# Designing a nanobody against a DUF86 domain-containing protein

Target sequence: MTKPWQPYARHILDAIAKIHRIEARGDLTQDEVLYDAALRNLQTLSEATQLLPEDKKAAYPDIPWREIIGFRNILVHNYLGEIDPLTVMTVVSRHLASLEAAVRAMLENEPDSPSGECS

Starting nanobody, numbered sequentially along the chain: QVQLQESGGGLVQAGGSLRLSCTTSGFTISSALLSWFRQAPGEEREFVGAIWGSTGTTDYADSVKGRFTISRDNAKNTFYLQMNSLKTEDTAVYYCAALDLYGDSSGRAKQYWGQGTQVTVSS

The two are predicted to dock like this:
């Protein structure tokens, strides 16, 4: 019955950490494998963000929540045709820091609610 | 049909200012990531800055922070790049772009580009 939100918040942080590690390995605009790996983690982050409760997201109105959820619409097989890697790097490198800070603050304020009411 | 058109480019003296506009049609900028890029001859295209149409949150390349400001007017479907304290290194073709994460009914994100406007900064 119950769906605690904290695991989804941790998934967001894990995806951000993976994206940072991928960026540390090389230039995403010049390496298709790194770009595809970063994009997969953006999609994971997007799906986890959709699962956060609306009241938690409402406390951080400067975060573009709807657009972050839309990252899943950036398809891996379109990487050469419709969205260039420089734009994805813009999203990854420059907008994830504020998301990370908000999600960490959520977890610090309610660090492990009862993990659901069902057994 | 989506169109982006830059205007406001030209020749300006170092230390001067210039304002670029990107007029859009065929989509609503309030739900897109709106960006400026530039490309000097023989160089790769470089990110300049971006603004979310929804929140107004901005981000800038380190090379332009404090000198350039992006703004938007959702009612006019237009966004802007105010360039102050221009340097000769700012000479480039400037492109506006929009990333519409919700695109058309296909559910795919779409990215659109303008045709570019030349900015030349003379010393």
């Amino acid at each position: 019955m119950t769906k605690p939100w904290q695991p989804y918040a941790r998934h967001i942080l894990d995806a951000i950490a993976k994206i940072h590690r991928i960026e540390a390995r090389g230039d995403l605009t010049q390496d298709e494998v790194l770009y595809d790996a970063a994009l997969r983690n953006l999609q994971t982050l997007s799906e986890a963000t959709q699962l956060l409760p609306e009241d938690k997201k409402a406390a951080y109105p400067d975060i573009p929540w709807r657009e972050i959820i839309g990252f899943r619409n950036i398809l891996v097989h379109n990487y050469l045709g419709e969205i260039d890697p420089l734009t994805v790097m813009t999203v990854v490198s420059r907008h994830l820091a504020s998301l990370e800070a908000a999600v960490r603050a959520m977890l610090e304020n309610e660090p492990d609610s009862p993990s659901g009411e069902c057994s | 049909q989506v169109q982006l058109q830059e205007s406001g480019g030209g020749l300006v003296q170092a230390g001067g200012s210039l304002r670029l506009s990107c007029t859009t049609s065929g989509f609503t900028i309030s739900s897109a990531l709106l960006s400026w890029f530039r490309q000097a001859p023989g160089e790769e295209r470089e990110f300049v800055g971006a603004i979310w149409g929804s929140t107004g949150t901005t981000d800038y390349a380190d090379s332009v922070k404090g000198r350039f400001t992006i703004s938007r007017d959702n009612a006019k479907n237009t966004f802007y790049l105010q360039m102050n304290s221009l340097k000769t290194e700012d000479t480039a073709v400037y492109y506006c772009a929009a990333l519409d994460l919700y695109g058309d009914s296909s559910g795919r994100a779409k990215q659109y580009w303008g045709q570019g406007t030349q900015v030349t900064v003379s010393s």

Every structure and binding outcome described here is a computational prediction, not a measurement.

## The binder's CDR3 and CDR2 loops

Q: In step 1, does the binder double swap L101H/Y102E leave the target bound more firmly in the prediction than the starting design does?

A: No, far less firmly. In the parent, meaning the best design so far, binder L101 lies against target E67, G70, F71 and I74, and its backbone hydrogen-bonds to target N73. Binder Y102 rests on target R66 and G70 and hydrogen-bonds to their backbone. The variant has no reliable placement. A glutamate near target E67 may be repelled, but the swaps cannot be judged separately. The starting design remains the parent.

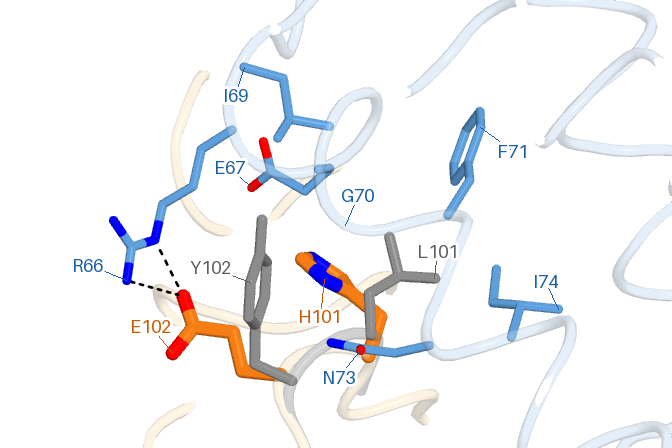
L101H/Y102E near target R66, E67, G70 and F71, with old side chains gray, new ones orange and target residues blue. Here and below, any dashes link polar atoms that lie close in one sampled model; the text counts only contacts that most of the models share.

Q: What does L99Q/R108L do to predicted binding in step 2?

A: It weakens binding greatly. In the parent, binder L99 touches target T87, and binder R108 leans on target L75. With the first made polar and the second stripped of its charge, no trustworthy complex emerges. Either swap could be responsible, and neither is kept.

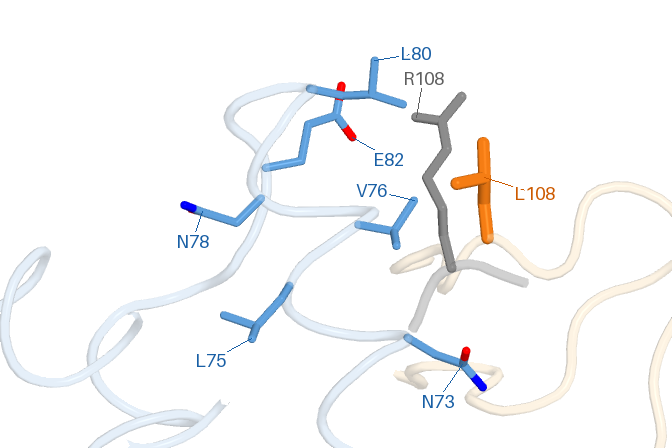
R108L beside target N73, L75, V76 and E82.

Q: Is S54D/L101I, in step 3, favourable or unfavourable for modelled binding?

A: Strongly unfavourable, so the parent stands. Binder S54 hydrogen-bonds to target E67, and aspartate would put a like charge beside that glutamate. Isoleucine branches closer to the backbone than leucine and may fit differently against target G70 and F71. Both ideas are inferences, since the variant's position is uncertain.

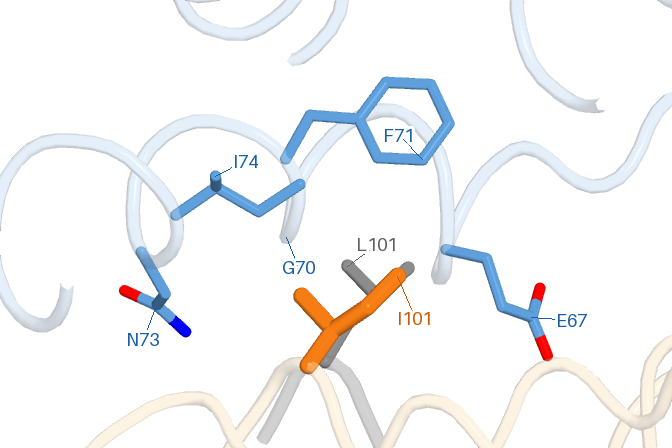
L101I beside target E67, G70, F71 and I74.

Q: In step 4, does D59T push the binder's predicted affinity up or down?

A: Up, and this design becomes the parent. Binder D59 lies against target R94 and forms a salt bridge with it, whereas T59 sits against target H95. Threonine's small, neutral side chain may suit this spot because it costs less to withdraw from water than a carboxylate does. A salt bridge does not always repay that cost.

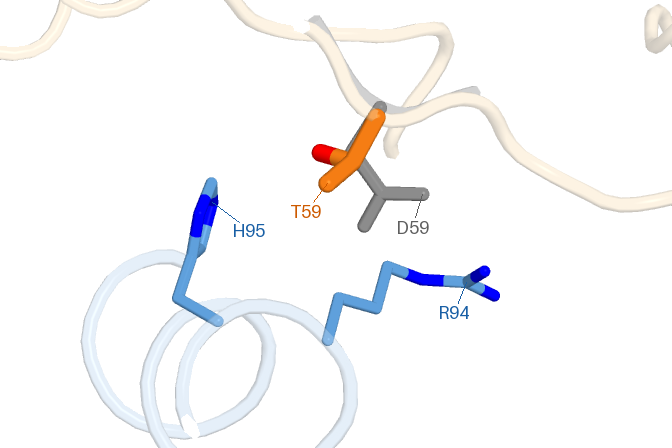
D59T beside target R94 and H95.

## CDR3 along the target's helices

Q: With D59T carried into step 5, is L101Y/A109L expected to hold the target more firmly than the parent does?

A: No, much less firmly, and the pair is dropped. Binder L101 covers the patch around target G70 and F71, while binder A109 nestles against target N73 and I74. Both swaps add bulk, so crowding is plausible, but the variant gives no dependable arrangement in which to check this.

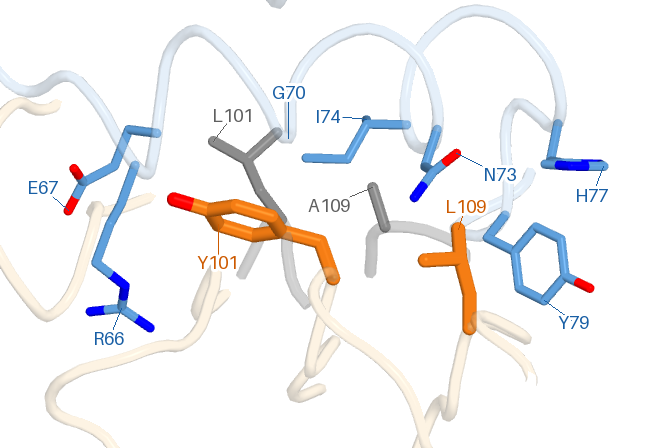
L101Y/A109L near target E67, G70, N73 and I74.

Q: What does Q111D do to computed binding in step 6?

A: It weakens binding sharply and is not kept. Binder Q111 touches target T87 and hydrogen-bonds to it and to the backbone of target D84. The variant cannot be placed with confidence. Aspartate is shorter, lacks glutamine's hydrogen-bond donor and brings negative charge near target D84, any of which could matter.

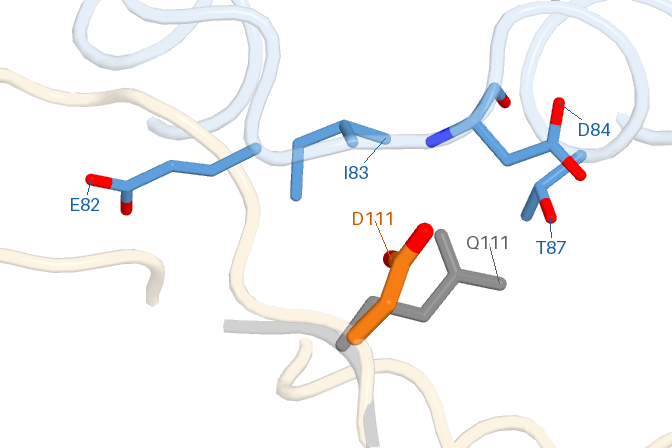
Q111D laid onto the parent's pose, near target I83, D84 and T87.

Q: Is Y102L, in step 7, predicted to be favourable or unfavourable for binding?

A: Very unfavourable, so tyrosine stays. Binder Y102 offers a flat ring to target R66 and G70 and hydrogen-bonds to their backbone. Leucine has neither ring nor hydroxyl, and the variant finds no convincing pose. This lone swap suggests that hydrophobic bulk is not enough here.

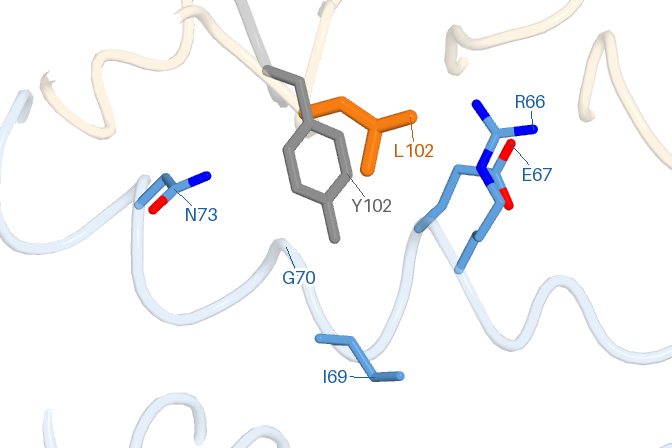
Y102L beside target R66, I69 and G70.

Q: In step 8, does L99N move the expected affinity up or down?

A: Far down, and the parent is unchanged. Binder L99 rests against target T87, whereas with asparagine the binding arrangement is unresolved. Leucine probably supplies a nonpolar surface for threonine's methyl group. An amide would do that poorly, a reading that also fits the earlier pair containing L99Q.

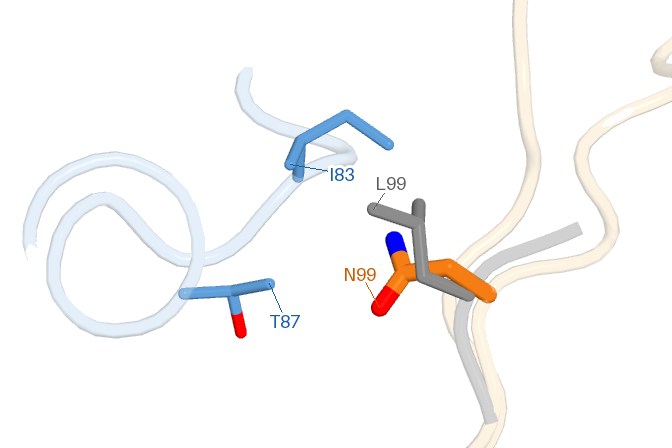
L99N laid onto the parent's pose, near target I83 and T87.

Q: Does Q111Y, in step 9, give a firmer modelled hold on the target than the parent has?

A: No, a far looser one, and it is discarded. Binder Q111 links the backbone of target D84 with target T87, while the tyrosine variant has no reliable placement. Tyrosine can hydrogen-bond too, but its large, rigid ring probably puts the hydroxyl in an unsuitable position.

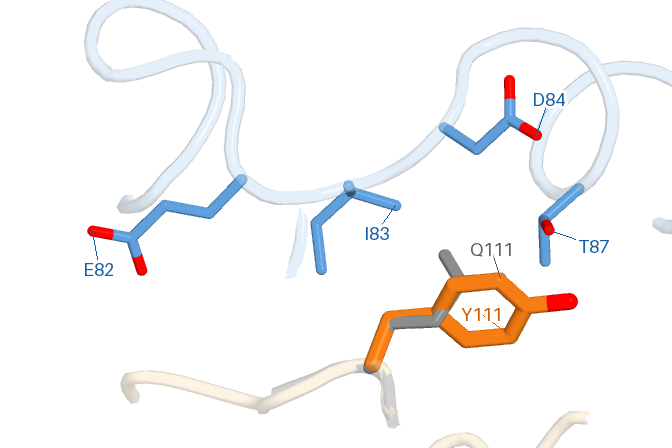
Q111Y laid onto the parent's pose, near target I83, D84 and T87.

## The target surface from D62 to I74

Q: What does T55V/L101F do to predicted binding in step 10?

A: It strengthens binding, and both swaps join D59T in the new parent. Binder V55 touches target D62 and P64, as threonine does. Binder F101 retains leucine's contacts with target E67, G70, F71 and I74, along with the backbone hydrogen bond to target N73. Elsewhere, binder L99 gains contact with target I83, and binder T57 loses its hydrogen bond to the backbone of target D62.

Valine may suit the nonpolar proline ring, and phenylalanine may better cover the space over target G70, which has no side chain. Neither swap is tested alone, so the gain belongs to the pair.

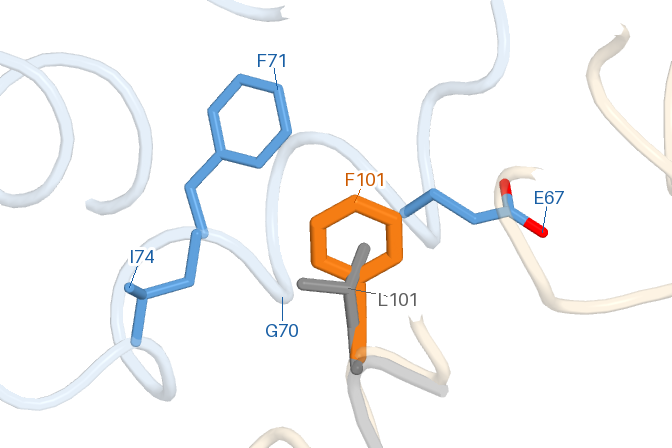
L101F beside target E67, G70, F71 and I74.

Q: Is S54L/Y102F, in step 11, favourable or unfavourable for computed binding?

A: Highly unfavourable, and neither swap is retained. Each removes a hydroxyl: binder S54 hydrogen-bonds to target E67, and binder Y102 to the backbone of target R66 and G70. The variant yields no credible complex. Losing those bonds is a likely cause, though each swap's share is unknown.

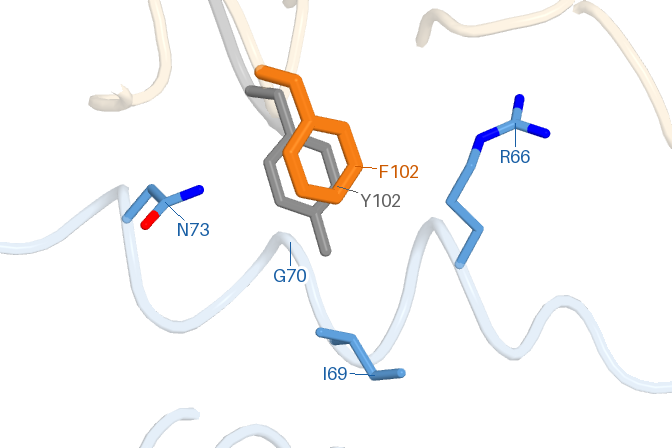
Y102F beside target R66, I69, G70 and N73.

## The far end of CDR3, with CDR1 and CDR2

Q: Step 12 applies Q111D to the current parent. Does predicted affinity rise or fall?

A: It falls steeply again, so glutamine stays. Here binder Q111 touches target I83 and T87 and hydrogen-bonds to T87 and the D84 backbone. The aspartate variant again has an uncertain position, suggesting that the swaps elsewhere cannot make up for these interactions.

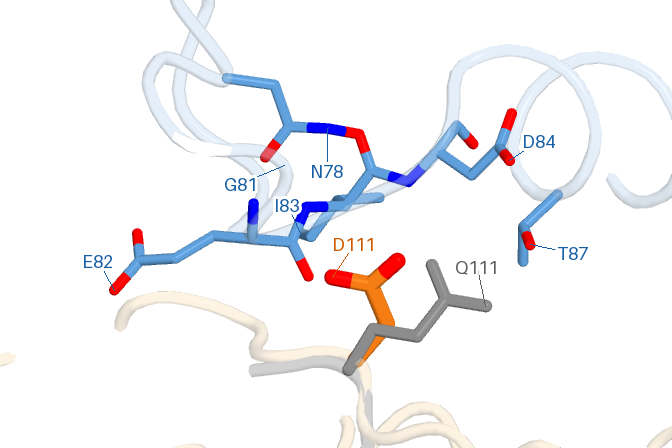
Q111D laid onto the parent's pose, near target E82, I83, D84 and T87.

Q: In step 13, is A109G predicted to leave the target bound more firmly than the parent does?

A: No, far less firmly, and it is set aside. Binder A109 fits against target N73 and I74, with a backbone-to-backbone hydrogen bond to N73. Glycine only grazes them, and that bond disappears. Binder L99 trades target T87 for I74, binder R108 trades target L75 for H77, and binder L33 leaves target H95. Alanine's methyl group may both fill space and steady the loop.

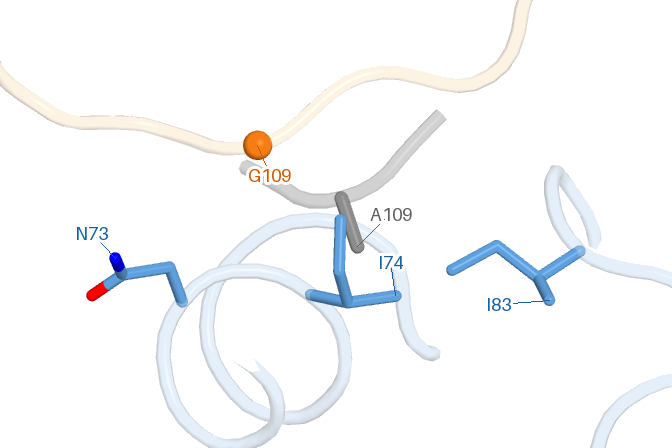
A109G near target N73, I74 and I83.

Q: What does S54Y/R108L do to modelled binding in step 14?

A: It weakens binding severely, leaving the parent in place. Binder Y54 loses serine's hydrogen bond to target E67 and merely brushes target P61 and E67. Binder L108 meets target V76, whereas arginine meets L75. Binder F47 gains contact with target L86, while binder L33 loses target H95. The missing hydrogen bond may contribute, but this pair cannot isolate it.

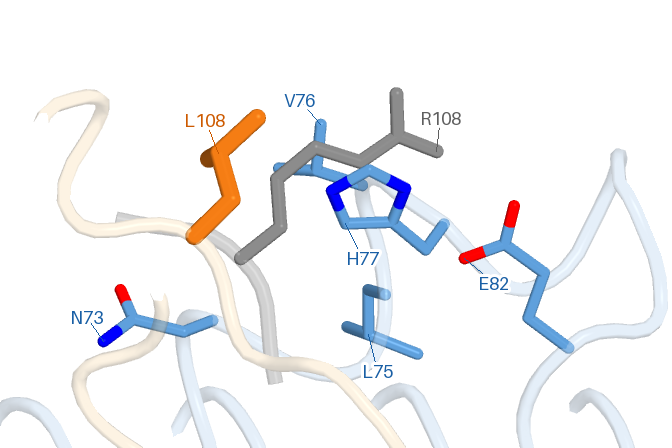
R108L beside target L75, V76 and H77.

Q: Is S31G/Y102N, in step 15, expected to be favourable or unfavourable for binding?

A: Unfavourable, though less so than the other losses, and the pair is dropped. Binder S31 only skims target R66 and E67, and G31 only skims E67. Binder N102 makes no lasting target contact, giving up tyrosine's packing and hydrogen bonds at target R66 and G70. Asparagine is probably too short to reach. The contacts do not explain why this loss is milder.

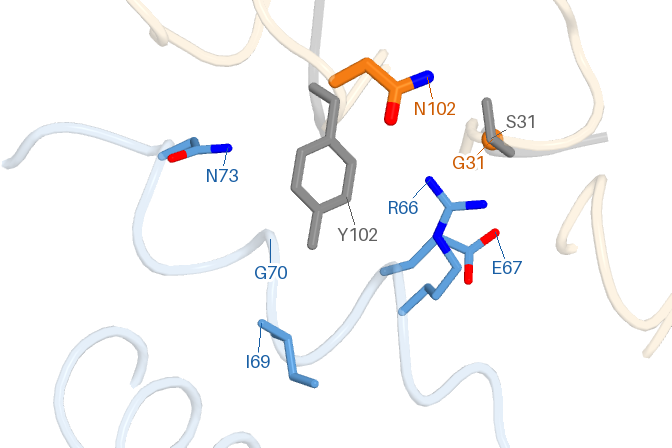
S31G/Y102N near target R66, E67 and G70.

Q: In step 16, does Q111T push computed affinity up or down?

A: Down by a wide margin, so the parent stands. Binder T111 still touches target I83, but loses glutamine's contact with target T87 and its hydrogen bonds to T87 and the D84 backbone. Together with the aspartate and tyrosine results, this suggests that both glutamine's reach and its amide matter.

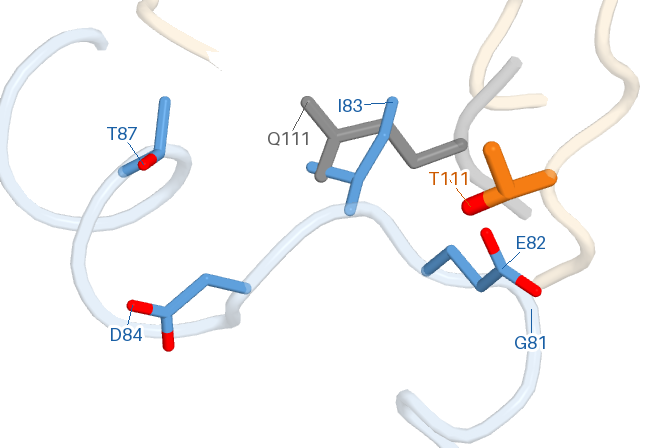
Q111T beside target I83, D84 and T87.

Q: Does L33G, in step 17, give a firmer predicted grip on the target than the parent has?

A: No, a much weaker one, and it is not kept. Binder L33, in CDR1, lies against target H95, and the glycine variant cannot be positioned reliably. Removing the side chain would erase that contact and might also loosen the neighbouring binder structure.

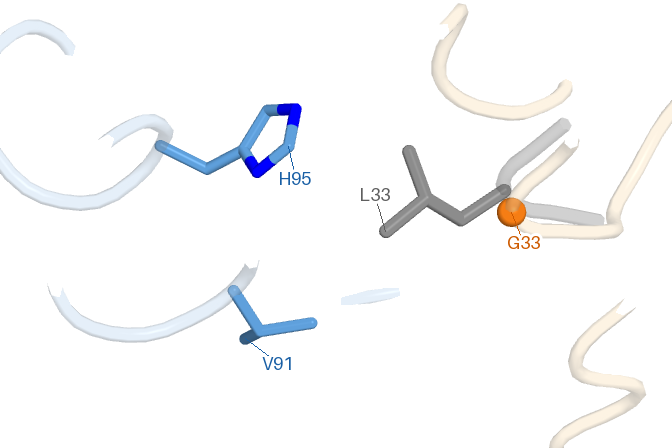
L33G near target V91 and H95.

## The whole interface

The best design overall is D59T/T55V/L101F. It is predicted to bind far better than the start, and its interface is modelled with confidence.

Final sequence: QVQLQESGGGLVQAGGSLRLSCTTSGFTISSALLSWFRQAPGEEREFVGAIWGSVGTTTYADSVKGRFTISRDNAKNTFYLQMNSLKTEDTAVYYCAALDFYGDSSGRAKQYWGQGTQVTVSS

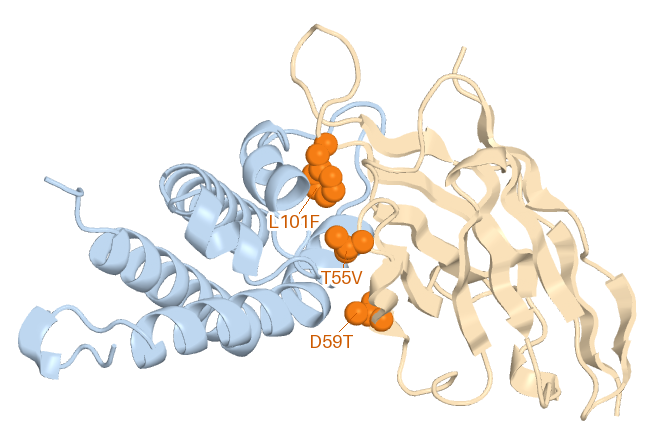
The final complex, with the target pale blue, the binder pale orange and the side chains changed by D59T/T55V/L101F as orange spheres.

The predictions favour a binder whose CDR3 combines close packing with well-placed hydrogen bonds, often to the target's backbone. Nonpolar F101 covers target E67, G70, F71 and I74, while binder Y102 supplies a ring and hydroxyl to target R66 and G70. Single swaps support keeping that tyrosine, a small alanine at 109 against target N73 and I74, a nonpolar leucine at 99 against target I83 and T87, and a long, neutral amide at 111 for target D84 and T87.

Outside CDR3, they favour leucine at binder position 33 against target H95 and neutral threonine at 59, which in the final design touches target R94 and H95 and hydrogen-bonds to H95. Binder S54, V55 and R108, like F101, are supported only by paired swaps. Binder W52 and framework residues F37, R45, F47, Y60 and W113 also meet the target, R45 through a salt bridge to target D84, but no step tests them.

The predictions argue against glycine at binder positions 33 and 109, polar amides at 99, and the replacements tried for Y102 and Q111. They also suggest caution with new acidic side chains near target E67 or D84.